User: The target is a DEK-C domain-containing protein from Sapindales.

Target sequence: MEVEIDKKTKREIKKTVKKILKGCSLNTMTEKSVREKASAELDLDIDLNDASYKAIVSECVEEFLVKAKAESEEKRAQLQRPTTT

Starting minibinder sequence: SPRKRRHIRTARNLIRRAEREGRPANARVFRNTLRVVLAAPDTEDALEQARTRIRFAIVGALQQ

In silico complex, binder last:
């Protein structure tokens, strides 16, 4: 049986996941550790393996990593902007 | 499993690239990543966690 998470709670999860990802070393993180930290911070009464919860966190992580990668690549390009041969 | 082998190959390639570029801190991160991938069981959840661990490591290396 699938648990449905309301829009307000989904919004809070997304906000908290972004906060966690900005404040932690990405080299040591996993999606499971992100779910654990967000659940603890929001005091969620949701199974960490809940399919809806995992989907919300996975989407937020994916969006964050795409954005962070693009920002890092853009900054590196700016540092090398003078010339290419 | 094919997914696990792909993750292993990806991690090994990242290690070799970091070593060629003279980036031992990144190589260390990617070696730790390979260790996690090798230890992962062949379950859907564990292989998805391994994929995510690799993606976190790549972005973390770009930010250094």
């Amino acid at each position: 049986m699938e648990v449905e998470i309301d829009k307000k709670t989904k919004r809070e999860i997304k906000k908290t996941v972004k906060k966690i990802l900005k404040g932690c070393s990405l080299n040591t993180m996993t999606e499971k550790s992100v779910r654990e930290k967000a659940s603890a911070e929001l005091d969620l009464d949701i199974d960490l393996n809940d399919a809806s919860y995992k989907a919300i966190v996975s989407e937020c992580v994916e969006e964050f990593l795409v954005k962070a990668k693009a920002e890092s690549e853009e900054k590196r390009a700016q540092l090398q902007r003078p010339t290419t041969t | 499993s094919p997914r696990k082998r792909r993750h292993i190959r990806t991690a090994r390639n990242l290690i070799r690239r970091a070593e060629r570029e003279g980036r031992p801190a990144n190589a260390r991160v990617f070696r730790n990543t390979l260790r996690v991938v090798l230890a992962a069981p062949d379950t859907e959840d564990a292989l998805e966690q391994a994929r995510t661990r690799i993606r976190f490591a790549i972005v973390g290396a770009l930010q250094q």

All structures and binding outcomes here are computed predictions, not measurements.

The first candidate changes Arg55 to Glu and Phe56 to Tyr in the binder's third helix. The starting design has no reliable placement on the target, so neither residue has known contacts. What is the predicted net effect on binding?

Expert: A net loss in predicted binding. This candidate cannot be placed reliably either, so no contacts show whether the charge reversal or the added hydroxyl is responsible.

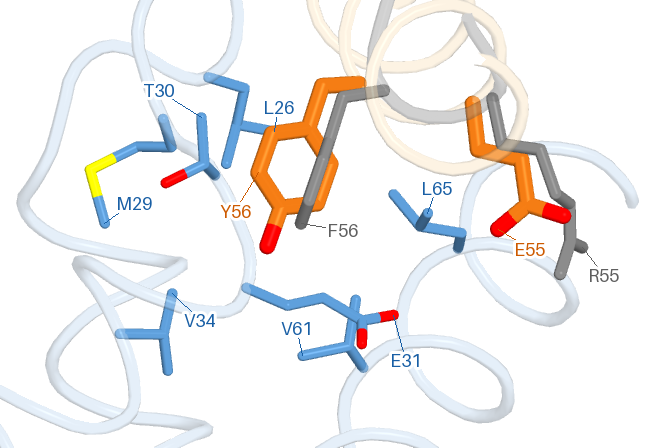
Phe56 to Tyr and Arg55 to Glu, old side chains gray and new ones orange, with target residues including Leu26, Met29, Glu31 and Leu65 in blue. These views use one predicted model apiece and draw its polar contacts as dashes; the text follows the consensus of the predictions, so the two can differ.

User: Does Gly60 to Trp, in the same helix and also without known contacts, reduce the binder's predicted affinity?

Expert: No, it raises predicted affinity, and this becomes the running best. The binder now settles into a defined position, with Trp60 against target Leu26 and Asn27. The large ring probably supplies an anchor that glycine cannot.

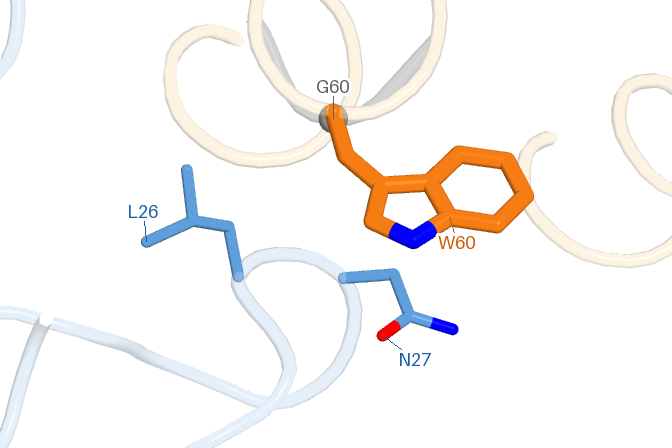
Gly60 to Trp, with target Leu26 and Asn27.

User: In the third helix, binder Arg53 hydrogen bonds to the target's Asn27 backbone and touches Thr28 and Thr30, while binder Leu62 meets target Arg76 through packing and a backbone hydrogen bond. Do Arg53 to Leu and Leu62 to Tyr make the binder stick better?

Expert: No, predicted binding is worse, and the placement becomes uncertain again. Losing arginine's hydrogen bond or adding tyrosine's bulk could each contribute.

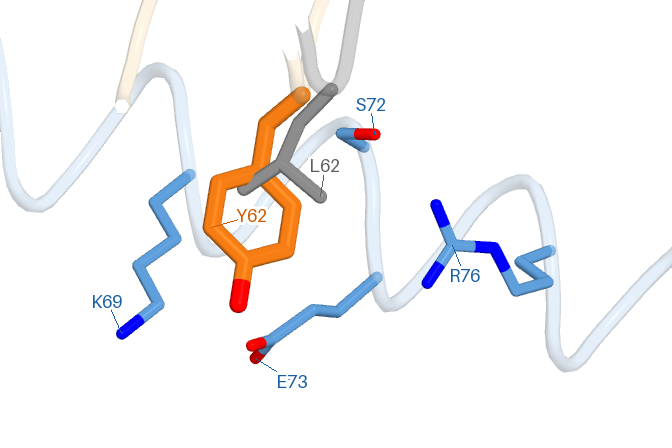
Leu62 to Tyr, with target Lys69, Ser72, Glu73 and Arg76.

User: Arg23, in a binder loop, lies near the similarly charged target Arg76, which binder Leu62 touches. In what direction, if any, would Arg23 to Asp with Leu62 to Gln move binding?

Expert: Predicted binding stays put, and neither mutation is kept. Asp23 has no lasting contact, and Gln62 touches target Ser72. Binder Thr52 gains a hydrogen bond to the target's Glu31 backbone, while binder Val59 leaves target Ala68. Gains and losses may cancel.

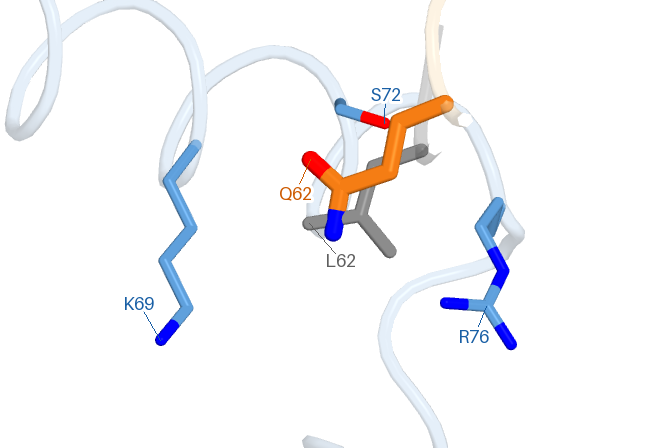
Leu62 to Gln, with target Lys69, Ser72 and Arg76.

User: His7, in the binder's first helix, makes no consistent target contact. By your best estimate, does His7 to Leu strengthen, weaken or preserve binding?

Expert: Strengthens, by this prediction, so Leu7 joins the running best. It has no consistent target contact either, so the interface does not explain the gain. Leucine may stabilize the binder's own helix.

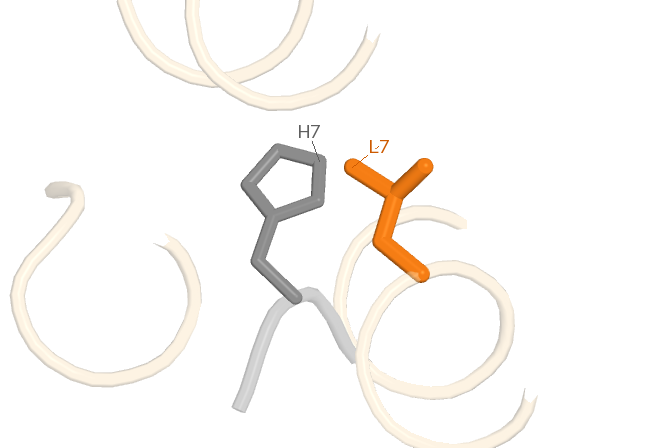
His7 to Leu, with no target residue close enough to draw.

User: Binder Leu62 now rests against target Lys69, Ser72, Glu73 and Arg76, with a backbone hydrogen bond to the last. What is the net effect of Leu62 to Ile?

Expert: A large net loss in predicted binding. Ile62 keeps the hydrogen bond but stops packing against target Glu73 and Arg76, and binder Val59 loses target Lys69. Isoleucine branches nearer the backbone, which probably suits this helical site poorly.

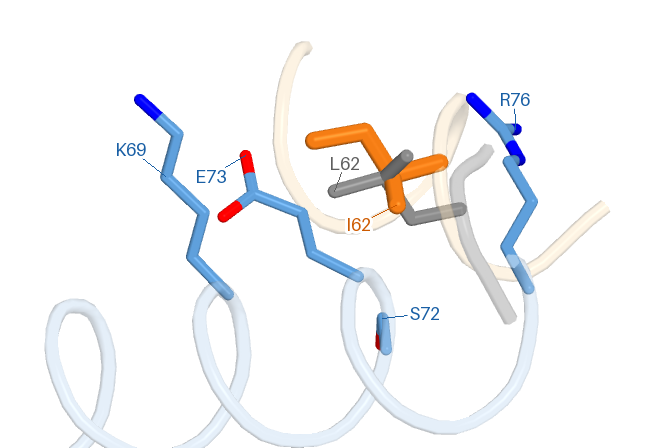
Leu62 to Ile, with target Lys69, Ser72, Glu73 and Arg76.

User: Val29, in the binder's second helix, touches target Asn27. Does Val29 to Gly reduce affinity?

Expert: Yes, it reduces predicted affinity. Gly29 loses that contact, and its flexibility may also loosen the helix.

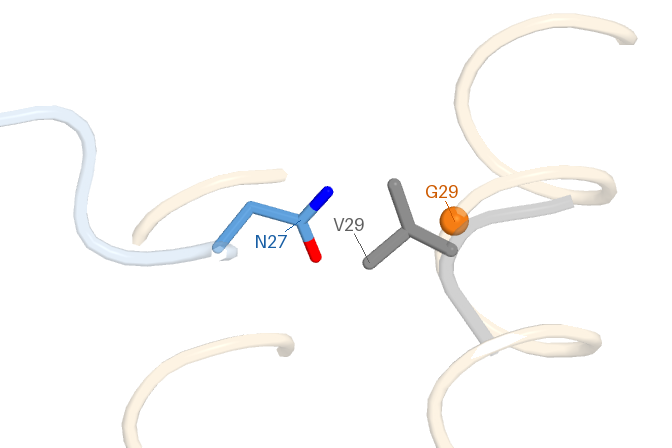
Val29 to Gly, with target Asn27.

User: Binder Trp60 lies against target Leu26 and Asn27 and hydrogen bonds to the latter. Does Trp60 to Thr make the binder stick better?

Expert: No, predicted binding is far worse. Thr60 touches target Asn27 and bonds to its backbone but misses Leu26. Binder Val29 and Val59 also lose target Asn27 and Lys69, respectively. A hydrogen bond apparently cannot replace the broad ring.

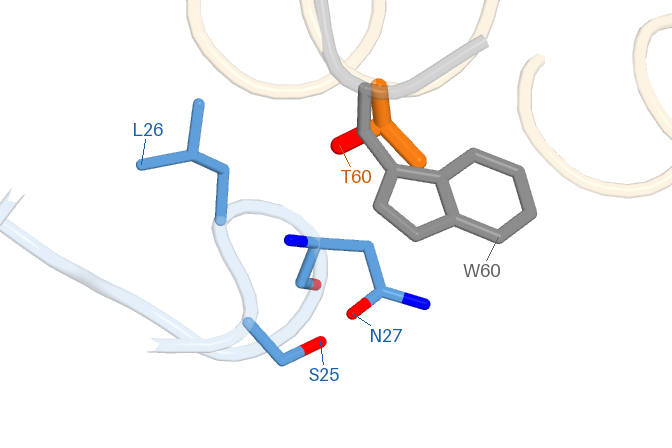
Trp60 to Thr, with target Ser25, Leu26 and Asn27.

User: In what direction would Val29 to Tyr move binding, given the valine's contact with target Asn27?

Expert: Sharply downward, in the prediction. Tyr29 still touches target Asn27, but binder Arg55 loses target Leu65. The bulky ring may shift the binder; since glycine also fares worse, a modest side chain seems to fit here.

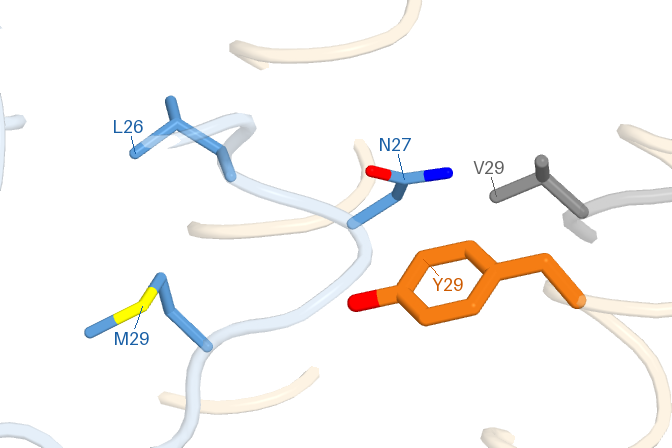
Val29 to Tyr, with target Leu26, Asn27 and Met29.

User: Binder Leu62 still contacts target Lys69, Ser72, Glu73 and Arg76. Would you estimate that Leu62 to Gln alone strengthens, weakens or preserves binding?

Expert: Weakens, by this computed estimate. Gln62 retains only target Ser72. Binder Val59 loses target Lys69, and binder Ala61 loses its backbone hydrogen bond to target Arg76. Although binder Arg23 no longer crowds that arginine, a polar amide seems a poor substitute for leucine's packing.

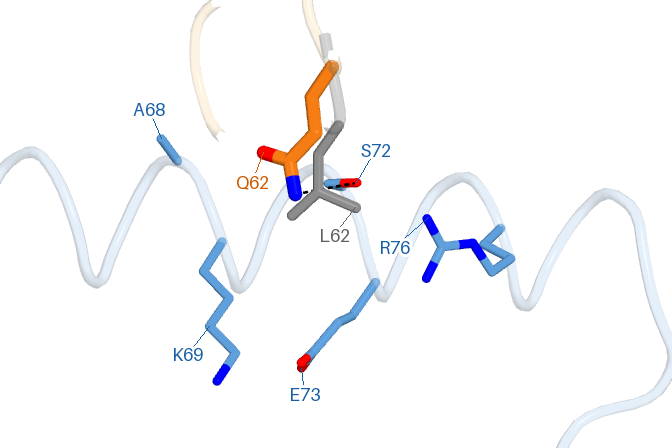
Leu62 to Gln, with target Ala68, Lys69, Ser72, Glu73 and Arg76.

User: Gln49, in the binder's third helix, has no stable target partner. What is the net effect of Gln49 to Glu?

Expert: A net gain in predicted binding, and it is carried forward. Glu49 hydrogen bonds to the target backbone at Glu31 and Lys32, touches Glu31 and forms a salt bridge with Arg35. These attractions probably outweigh repulsion from target Glu31.

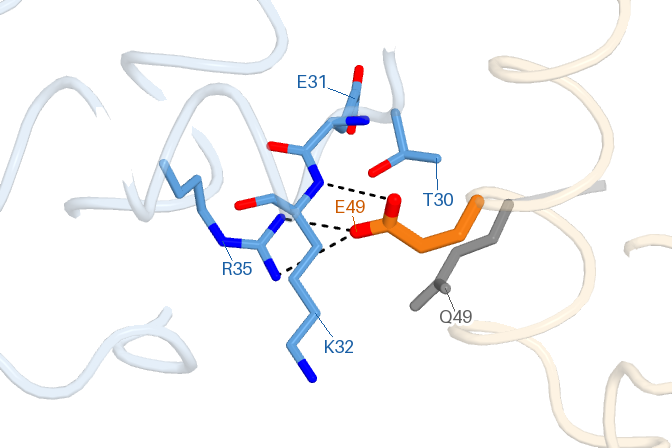
Gln49 to Glu, with target Thr30, Glu31, Lys32 and Arg35.

User: Does Trp60 to His, replacing the binder ring that covers target Leu26 and Asn27, reduce affinity?

Expert: Yes, modelled affinity falls. His60 touches both residues, but its smaller, more polar ring probably buries less surface, consistent with the larger loss for threonine.

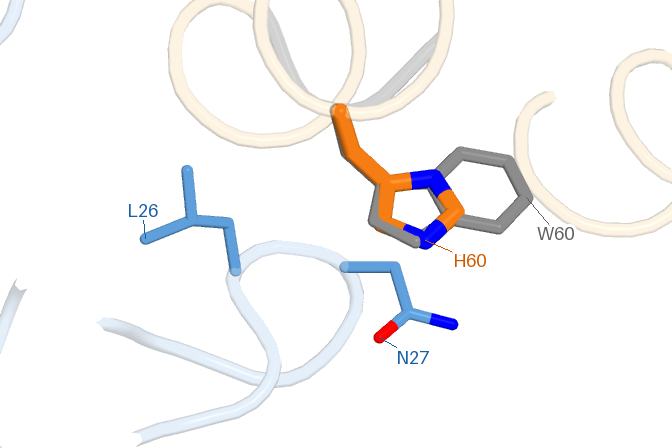
Trp60 to His, with target Leu26 and Asn27.

User: In the third helix, binder Asp45 forms a salt bridge with target Lys54, and binder Thr52 touches target Glu31. Do Asp45 to Glu and Thr52 to Ser make the binder stick better?

Expert: Yes, predicted binding improves, and both enter the running best. Glu45 gives up the bridge and only grazes target Lys32 and Asn49. Ser52 touches target Thr30 and bonds to the Glu31 backbone. Binder Glu49 gains a hydrogen bond to target Thr30 and packing against Lys32, shedding both the Glu31 repulsion and the Arg35 bridge. Binder Val59 loses target Lys69. A closer polar fit may explain the gain, but neither mutation can be credited alone.

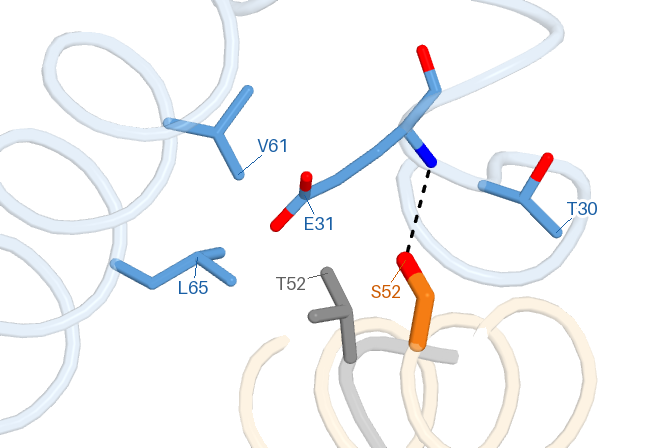
Thr52 to Ser, with target Thr30, Glu31, Val61 and Leu65.

User: Binder Arg55 forms a salt bridge with target Glu62 and leans on Leu65. In what direction would Arg55 to Lys move binding?

Expert: Neither way; predicted binding holds, and the running best keeps arginine. Lys55 preserves the bridge but loses target Leu65, suggesting that the positive charge matters more than that packing.

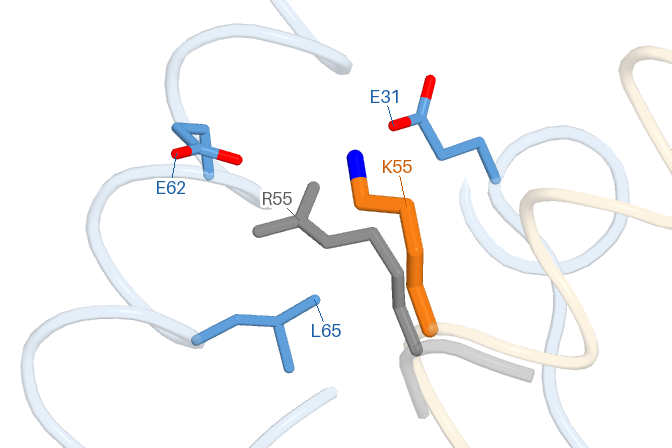
Arg55 to Lys, with target Glu31, Glu62 and Leu65.

User: Binder Phe56 nestles among target Leu21, Leu26, Met29, Thr30, Val61 and Leu65. Does Phe56 to Leu strengthen, weaken or preserve binding?

Expert: Weakens it greatly, by this prediction. Leu56 no longer reaches target Leu21 or Leu65, and probably underfills this hydrophobic pocket. Binder Glu49 and Trp60 each lose a hydrogen bond, and binder Arg17 approaches the like-charged target Arg76. New contacts, including a salt bridge from binder Arg55 to target Glu31, do not appear to compensate.

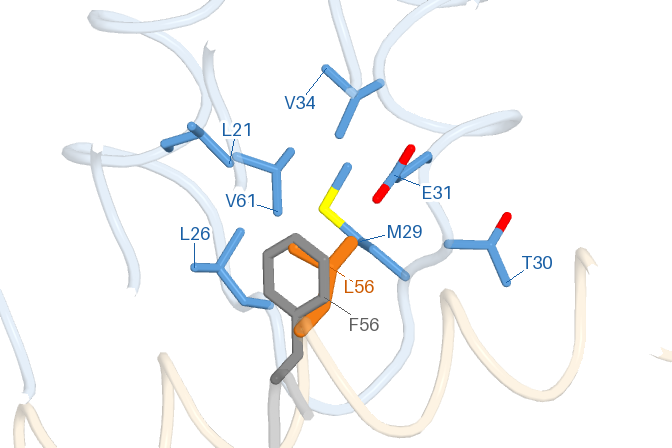
Phe56 to Leu, with target residues including Leu21, Leu26, Met29 and Val61.

User: Binder Leu62 currently touches target Lys69, and its backbone bonds to target Arg76. What is the net effect of Leu62 to Trp?

Expert: A net loss in expected binding. Trp62 reaches target Lys69, Glu73 and Arg76 but loses the hydrogen bond. Alongside isoleucine and glutamine, this suggests that leucine's shape matters more than sheer size.

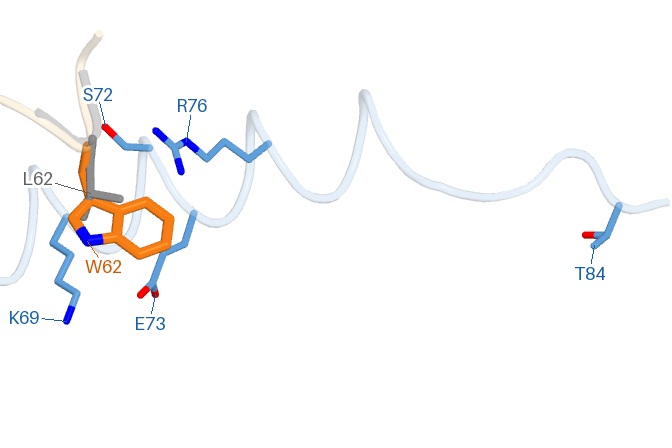
Leu62 to Trp, with target Lys69, Ser72, Glu73, Arg76 and Thr84.

User: Binder Glu49 hydrogen bonds to target Thr30 and the Lys32 backbone, and lies against Lys32. Does Glu49 to Tyr reduce affinity?

Expert: Yes, predicted affinity drops steeply. Tyr49 merely touches target Thr30, and binder Arg53 loses its bond to the target's Asn27 backbone. The ring apparently cannot reproduce the carboxylate's hydrogen bonds.

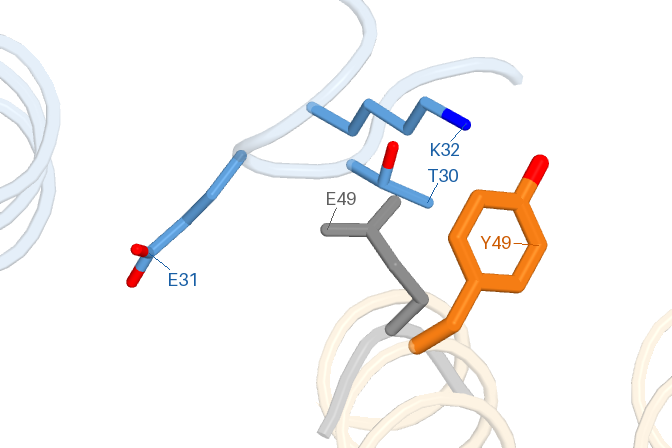
Glu49 to Tyr, with target Thr30, Glu31 and Lys32.

User: Binder Arg17, in the first helix, touches target Thr85 and bonds to its backbone. Binder Gln63, in the third, brushes target Leu26, Ala68 and Ser72. Do Arg17 to Gln and Gln63 to Phe make the binder stick better?

Expert: No, predicted binding worsens. Phe63 rests on target Ala68 and binder Leu62 gains target Ser72, but Gln17 has no lasting contact and binder Trp60 loses its bond to target Asn27. The lost hydrogen bonds may outweigh the added packing, though the two mutations' effects cannot be separated.

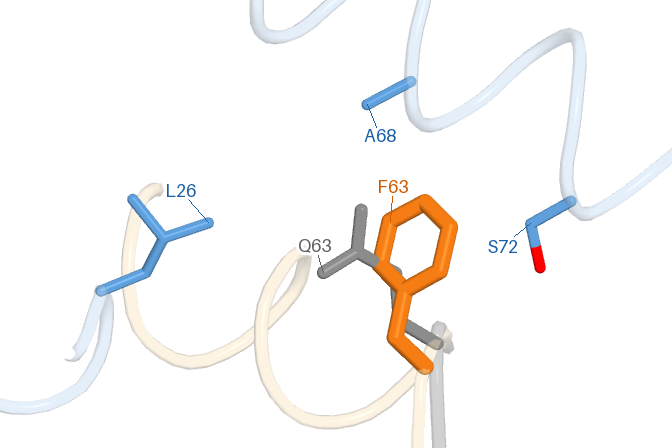
Gln63 to Phe, with target Leu26, Ala68 and Ser72.

User: Ala11, in the binder's first helix, has no regular target contact. In what direction would Ala11 to Leu move binding?

Expert: Predicted binding stays about level, and the mutation is not kept. Leu11 finds no target partner either, which may explain the tolerance, although binder Glu49 and Arg53 each lose a bond to the target backbone.

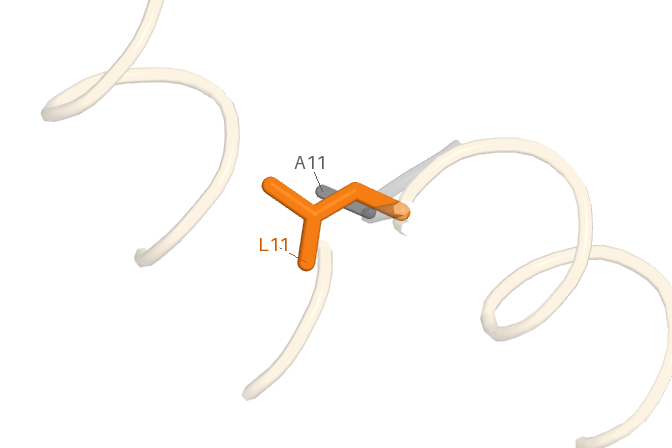
Ala11 to Leu, with no target residue close enough to draw.

User: Which design is best overall, and what does this target want from a binder?

Expert: The best carries His7 to Leu, Asp45 to Glu, Gln49 to Glu, Thr52 to Ser and Gly60 to Trp. It is predicted to bind far better than the start, with a confidently modelled interface.

Final sequence: SPRKRRLIRTARNLIRRAEREGRPANARVFRNTLRVVLAAPDTEEALEEARSRIRFAIVWALQQ

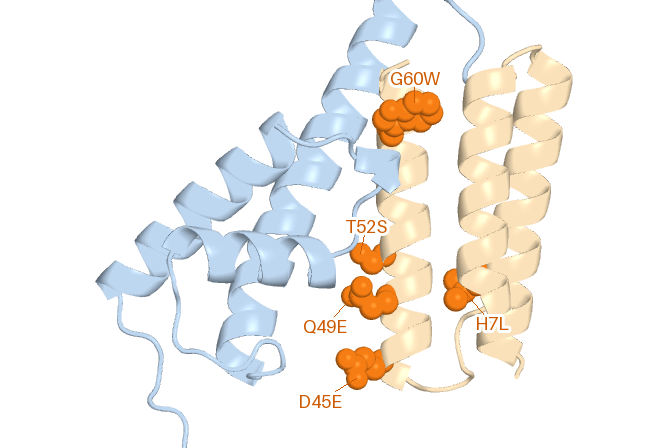
The final complex, with the target pale blue, the binder pale orange and side chains that differ from the start as orange spheres.

The predictions favor an interface carried by the binder's third helix. They favor large aromatic anchors, with Phe56 in the hydrophobic pocket and Trp60 over target Leu26 and Asn27, while binder Val59 packs nearby. Leucine suits binder position 62, beside target Lys69 and Arg76.

Around this core, they favor Glu49 for hydrogen bonds to target Thr30 and Lys32, supported by bonds from binder Ser52 and Arg53 to the target backbone. Arginine or lysine serves at binder position 55, opposite target Glu62. Elsewhere in the binder, they favor a compact valine at 29 and leucine at 7.

They argue against shrinking either aromatic anchor, replacing Leu62 with isoleucine, glutamine or tryptophan, placing tyrosine at 49, or using glycine or tyrosine at 29.